# Side-chain substitutions in an antibody Fv against a WYL domain-containing protein

The target is a WYL domain-containing protein from Hyphomicrobiales: MTAERLKRAILDRRCLTAWYRGTERRFALHALGLKADGTPAAFAFQYGGGTTTNLPARGEWRCFDLDQLADIQQNGDRWRTPPNYNLARQTCLAEILLSIPER

The starting Fv, with VH and VL each numbered sequentially: VH: QVQLVQSGAEVKKPGSSVKVSCKASGYSFSDSSLNWVRQAPGQGLEWMGRIVPLLDFIDYNGKFKGRVTITADKSTSTAYMELSSLRSEDTAVYYCARQARGNLALAYWGQGTLVTVSS VL: DIVMTQTPLSLPVTPGEPASISCRSSKSLVSKNGNTLLYWYLQKPGQSPQLLIYQASNRASGVPDRFSGSGSGTDFTLKISRVEAEDVGVYYCAQSLEGLTTFGGGTKVEIK

Modelled complex:
Amino acid sequence: MTAERLKRAILDRRCLTAWYRGTERRFALHALGLKADGTPAAFAFQYGGGTTTNLPARGEWRCFDLDQLADIQQNGDRWRTPPNYNLARQTCLAEILLSIPER
Amino acid sequence: QVQLVQSGAEVKKPGSSVKVSCKASGYSFSDSSLNWVRQAPGQGLEWMGRIVPLLDFIDYNGKFKGRVTITADKSTSTAYMELSSLRSEDTAVYYCARQARGNLALAYWGQGTLVTVSS
Amino acid sequence: DIVMTQTPLSLPVTPGEPASISCRSSKSLVSKNGNTLLYWYLQKPGQSPQLLIYQASNRASGVPDRFSGSGSGTDFTLKISRVEAEDVGVYYCAQSLEGLTTFGGGTKVEIK
């Protein structure tokens, strides 16, 4: 179920709301894959919600461990791919399994 | 620790299908990928494909694409490999193997399942 | 597809003597993160394969220190400094770059 929602969100470019480490996050999911240690993870642009630290007003790229995302829902927010989206330079995922194409 | 226990040996006729199971224990089913590897008698190891169970993401060796189906049931921590349209050349021991956390190695191997295809 | 070439195919050894197995890949096995995704496995007679060396040079847990891996890029070597009777079996190198695994053809080590 969770995997299906994440894949669909990428394919349809739908923003998500989920709980992560005690706060609600709003984000545009851009890639799914494996961290260098093999942990399944999501490379996402968080544009709203909480964090363990302050979120910059323009948003920030996040690396979410997939097993810590809960209550994942589509939220209807406008999709955003910031101009600094760069799969070759990101450090979240060592192996990318599904992603938004770069421009 | 992680243990992988596979279903028992099978004897099949050409043209039929076989489904081999691989049950994980030790609560590691969310770790990276589970792989299927076969070994024909007297031959080397041949990778068939893998699944990342948390993402339900599957890659196949192109040699087997179209005949092999890999699935997983997270609720039972069990992976499956189904090979269809069996031929005598498919007689082999079929292994499941899972990656260790931290190094991507195939560190955990099942005991193997002998599938014999004969008339 | 990455091709893995192992030599020799058969390696008869005298107990107590060193042994060396070569593995060559058709492509560099260095990942985006700088890790070399080259692995060595041993399959003892009648057993499942077992991991010996991960990421070219690191011994897996429980593997004796007489086993060592070396190499970089495309050329790799497994050495056994002093072969013991329990070391007989078929040794496989393997690569796992980008999630796809390719095994070498194997090297059968046996006691003379």

All structures and binding outcomes here are computational estimates, and none has been measured.

Step 1. VH R50L underperforms in silico against the starting design, our first reference. It replaces a positive charge in CDR-H2 with a hydrophobic side chain. Neither design has a reliable binding pose, so no contact can explain the difference.

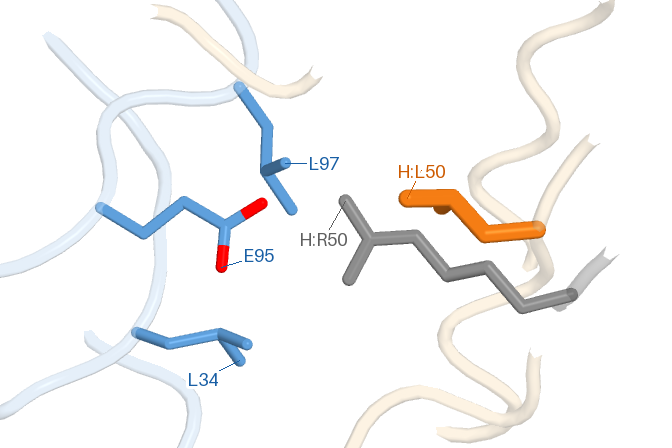
VH R50L near target L34, E95 and L97, with the old side chain gray, the new one orange and target residues blue. Only one of the repeated predictions is pictured each time, with dashes for its possible hydrogen bonds; the text follows the consensus of the predictions, so the two can differ.

Step 2. VH S32F+F57Y is predicted to destabilize the complex. It adds an aromatic ring in CDR-H1 and a hydroxyl in CDR-H2. The pose stays uncertain, and the two effects cannot be separated.

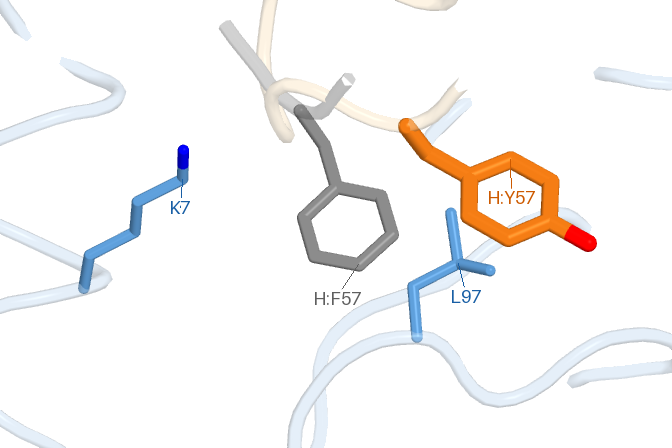
VH F57Y with target K7 and L97.

Step 3. With VH L55W, predicted affinity decreases. Tryptophan is much bulkier than this CDR-H2 leucine, but without a dependable pose we cannot point to a clash.

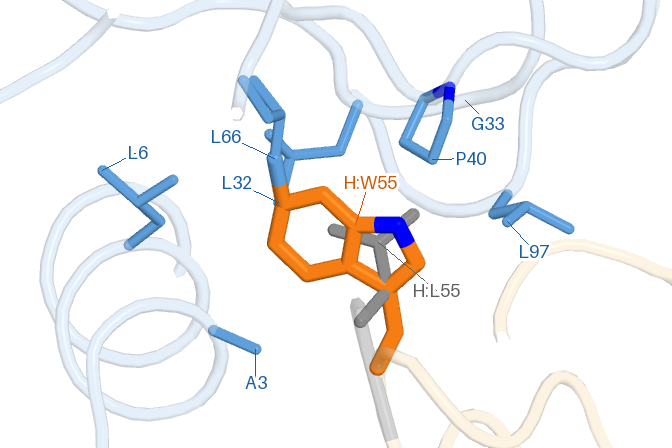
VH L55W with target residues including L32, G33, L66 and L97.

Step 4. VH L55S comes out behind in the prediction. A small polar residue thus fails to improve on leucine, as the large aromatic did. The binding geometry remains unresolved.

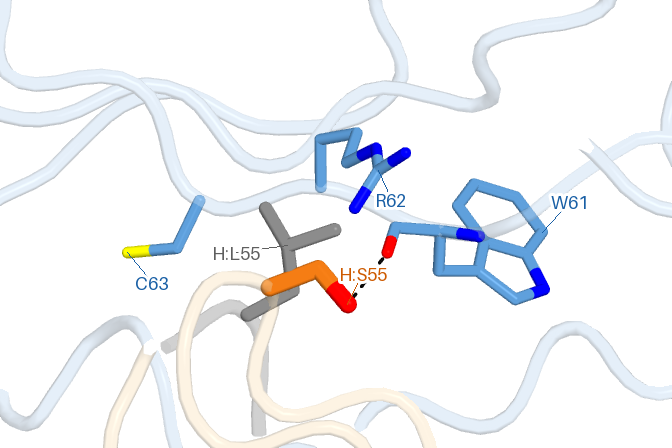
VH L55S with target W61, R62 and C63, the old binder overlaid on the new pose.

Step 5. VH R101K leaves predicted affinity about level. Lysine preserves the positive charge in CDR-H3, though with neither design docked convincingly, the tie says little. The reference keeps arginine.

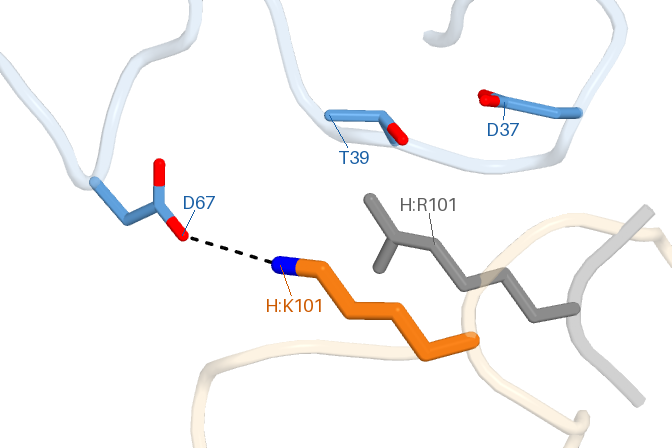
VH R101K with target D37, T39 and D67.

Step 6. VH L55F is computed to be unfavorable. Phenylalanine is hydrophobic like leucine, so hydrophobicity alone seems insufficient here. There are still no trustworthy contacts to interpret.

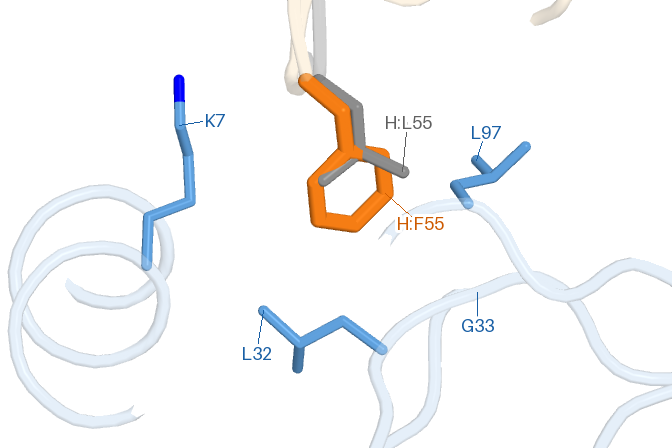
VH L55F with target K7, L32, G33 and L97, the old binder overlaid on the new pose.

Step 7. VH S32D outperforms the reference in silico by a wide margin and is carried forward. The model now places the Fv confidently, yet the new CDR-H1 aspartate makes no persistent target contact. Contacts therefore do not explain the gain; an indirect effect on loop shape or local charge is possible.

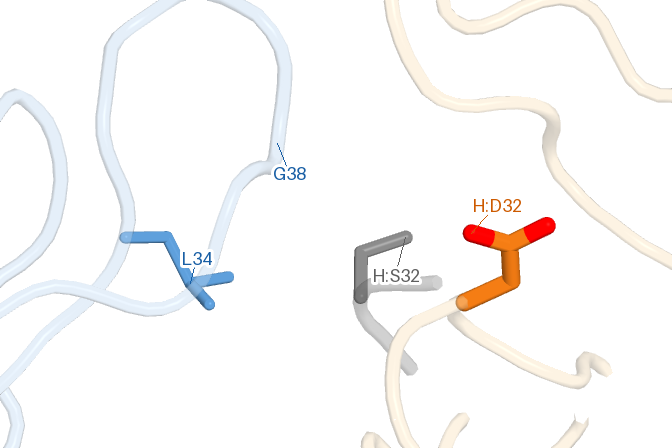
VH S32D with target L34 and G38.

Step 8. VH L104F is predicted to destabilize the complex severely. In the reference, this CDR-H3 leucine rests against D37 in a target loop. With phenylalanine the pose becomes unreliable, perhaps because the rigid ring fits that spot poorly.

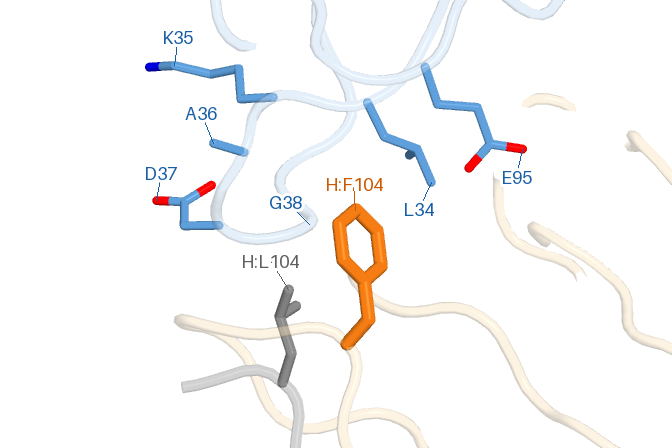
VH L104F beside target residues L34 through G38 and E95.

Step 9. VH D31Y + VL K32H comes out ahead in the prediction, and both substitutions enter the reference. VH D31 touched target P40 but lay near the like-charged target D67. Tyrosine packs against both, plausibly relieving repulsion while adding contact surface. In CDR-L1, VL K32 hydrogen-bonded to the backbone of target L93, whereas histidine only grazes target A36 and A94. VH L55 also loses contact with target P40, and VH R101 with target G38. Tyrosine offers the easier explanation, but neither substitution is tested alone.

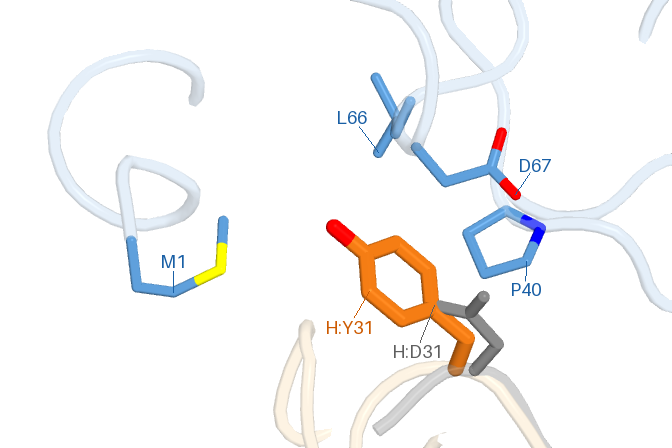
VH D31Y with target M1, P40, L66 and D67.

Step 10. With VH L104I + VL G99A, predicted affinity decreases sharply. The reference has VH L104 against target D37 and a backbone hydrogen bond from VL G99, in CDR-L3, to target E95. The variant has no dependable pose. Isoleucine branches closer to the backbone than leucine, and alanine restricts the backbone more than glycine, so either could be responsible.

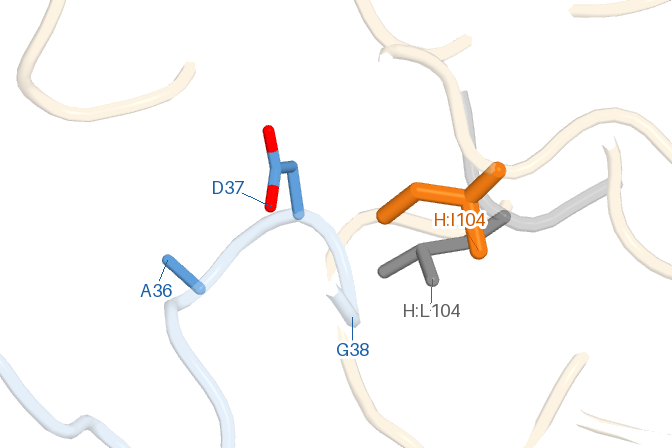
VH L104I with target A36, D37 and G38.

Step 11. VH R50N is computed to be strongly unfavorable. Arginine forms a salt bridge with E95 on a target strand, and with the shorter, neutral asparagine the model no longer settles on a pose. Leucine also fell behind here in step 1, consistent with a need for a long, positively charged side chain.

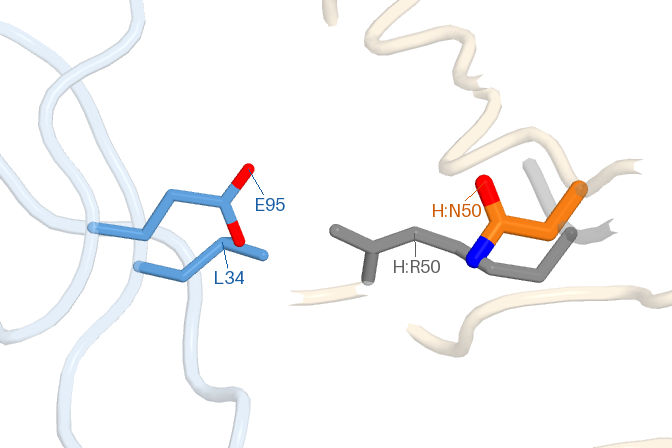
VH R50N with target L34 and E95.

Step 12. VH L104N underperforms badly in silico. Asparagine keeps the contact with target D37 and adds hydrogen bonds to the backbone of target A36 and G38, while VH L55 loses contact with target G33. New hydrogen bonds need not repay the cost of taking a polar group out of water. Together with steps 8 and 10, this suggests that both leucine's shape and its nonpolar character matter.

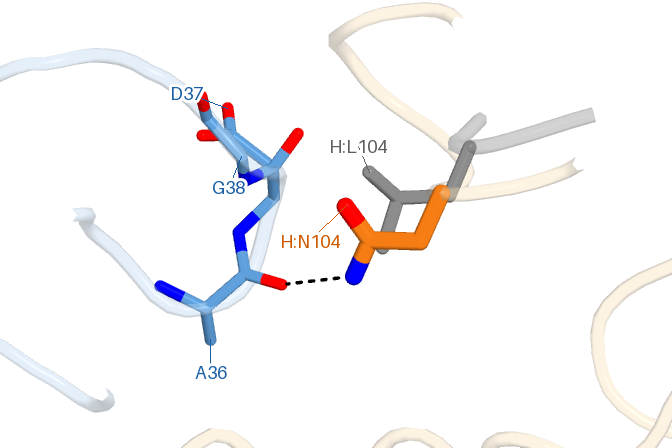
VH L104N with target A36, D37 and G38.

Step 13. VH F57I+R101I comes out far behind in the prediction. VH F57 spans target G33, L34, E95, I96 and L97, but isoleucine reaches only L34. VH R101 packs against target T39 and P40 and forms a salt bridge with target D67; its replacement touches target D37, G38 and T39 and cannot pair charges. VH Y31 picks up target L66. Both the lost aromatic coverage and the lost salt bridge are plausible costs, in unknown proportions.

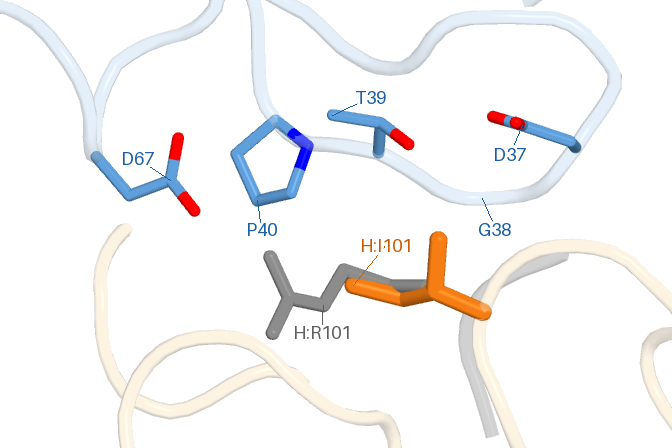
VH R101I with target D37, G38, T39, P40 and D67.

Step 14. VH Y31F+L55M is predicted to destabilize the complex. Phenylalanine retains tyrosine's contacts with target P40 and D67. Methionine keeps the backbone hydrogen bond to target K7, but trades leucine's contacts with target G33 and L66 for L34, P40 and L97. The earlier losses at VH position 55 cast suspicion on methionine, although the missing tyrosine hydroxyl could also matter.

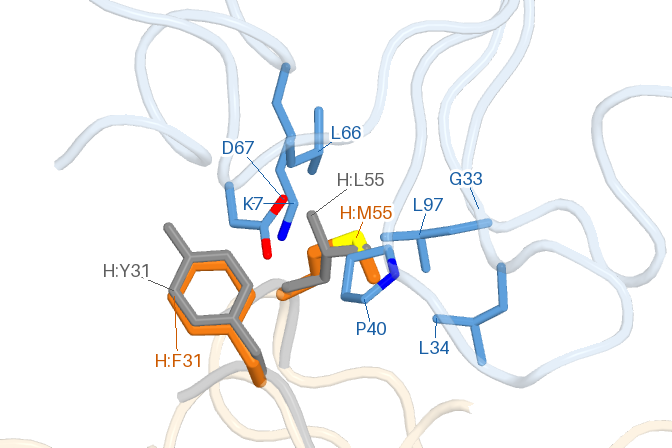
VH L55M and Y31F with target K7, G33, L34, P40, L66, D67 and L97.

Step 15. With VH L54I, predicted affinity increases, and the design becomes the reference. This CDR-H2 leucine touched target P40 and L66, while isoleucine touches only P40. However, VH Y31 now reaches target L66 and VH L55 gains target L32. The altered branching may help its neighbors settle against these hydrophobic residues.

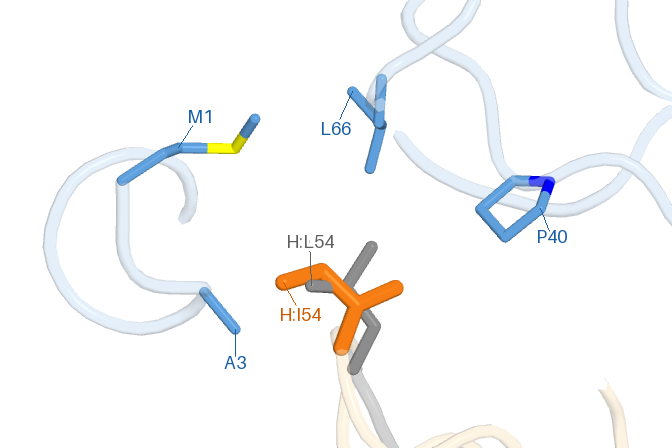
VH L54I with target M1, A3, P40 and L66.

Step 16. VH S33V is computed to be highly unfavorable. The CDR-H1 serine has no lasting target contact, and valine merely brushes target G38. The larger changes lie elsewhere: VH F57 loses target E95 and I96, and VL N33 loses target A36, although VH I54 gains target M1. The added bulk may shift how the Fv sits.

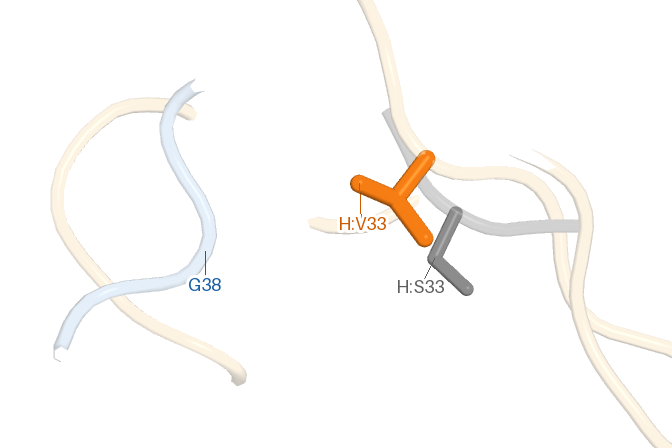
VH S33V with target G38.

Step 17. VH is untouched in VL L100Q, which comes out roughly even in the prediction. Neither side chain at this CDR-L3 position engages the target consistently, which may explain the tolerance. VH Y31 loses contact with target P40, and the reference keeps leucine.

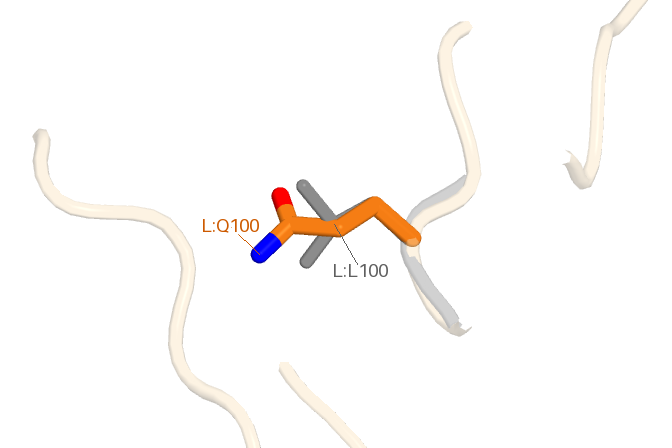
VL L100Q, with no target residue close enough to be drawn.

The best design overall is the reference from step 15, carrying VH D31Y+S32D+L54I and VL K32H. It has a confidently modelled interface and far outperforms the start in silico.

Its sequence is: VH: QVQLVQSGAEVKKPGSSVKVSCKASGYSFSYDSLNWVRQAPGQGLEWMGRIVPILDFIDYNGKFKGRVTITADKSTSTAYMELSSLRSEDTAVYYCARQARGNLALAYWGQGTLVTVSS VL: DIVMTQTPLSLPVTPGEPASISCRSSKSLVSHNGNTLLYWYLQKPGQSPQLLIYQASNRASGVPDRFSGSGSGTDFTLKISRVEAEDVGVYYCAQSLEGLTTFGGGTKVEIK

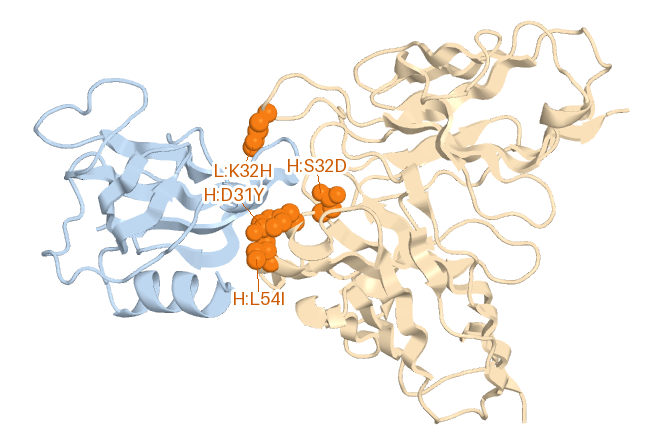
The final complex, with the target pale blue, the binder pale orange and side chains that differ from the start as orange spheres.

The predictions favor a binder that covers the target's hydrophobic strand residues with well-fitting side chains, mainly from CDR-H2. VH F57 lays an aromatic ring over target L34 and E95 through L97, with VH V52 also against L34. Leucine is preferred at VH 55, where it contacts target L32, G33, L66 and L97. Isoleucine at VH 54 and tyrosine at VH 31 meet target P40, and the tyrosine extends to L66 and D67.

The target's acidic residues appear to want positive partners: VH R50 for E95 and VH R101 for D67. VH D59 remains close to the like-charged E95, but no step tests it. Around target A36 and D37, the models favor leucine at VH 104, supported by a backbone hydrogen bond from VH G102 and by packing from VL N33. VL H32 meets target A94, and the backbone of VL G99 bonds to target E95.

Away from direct contact, the predictions favor aspartate at VH 32 and serine over valine at VH 33. They argue against removing either salt bridge, placing an acid beside target D67, or exchanging the leucines at VH 55 and 104 for aromatic or polar residues, even when the exchange adds hydrogen bonds.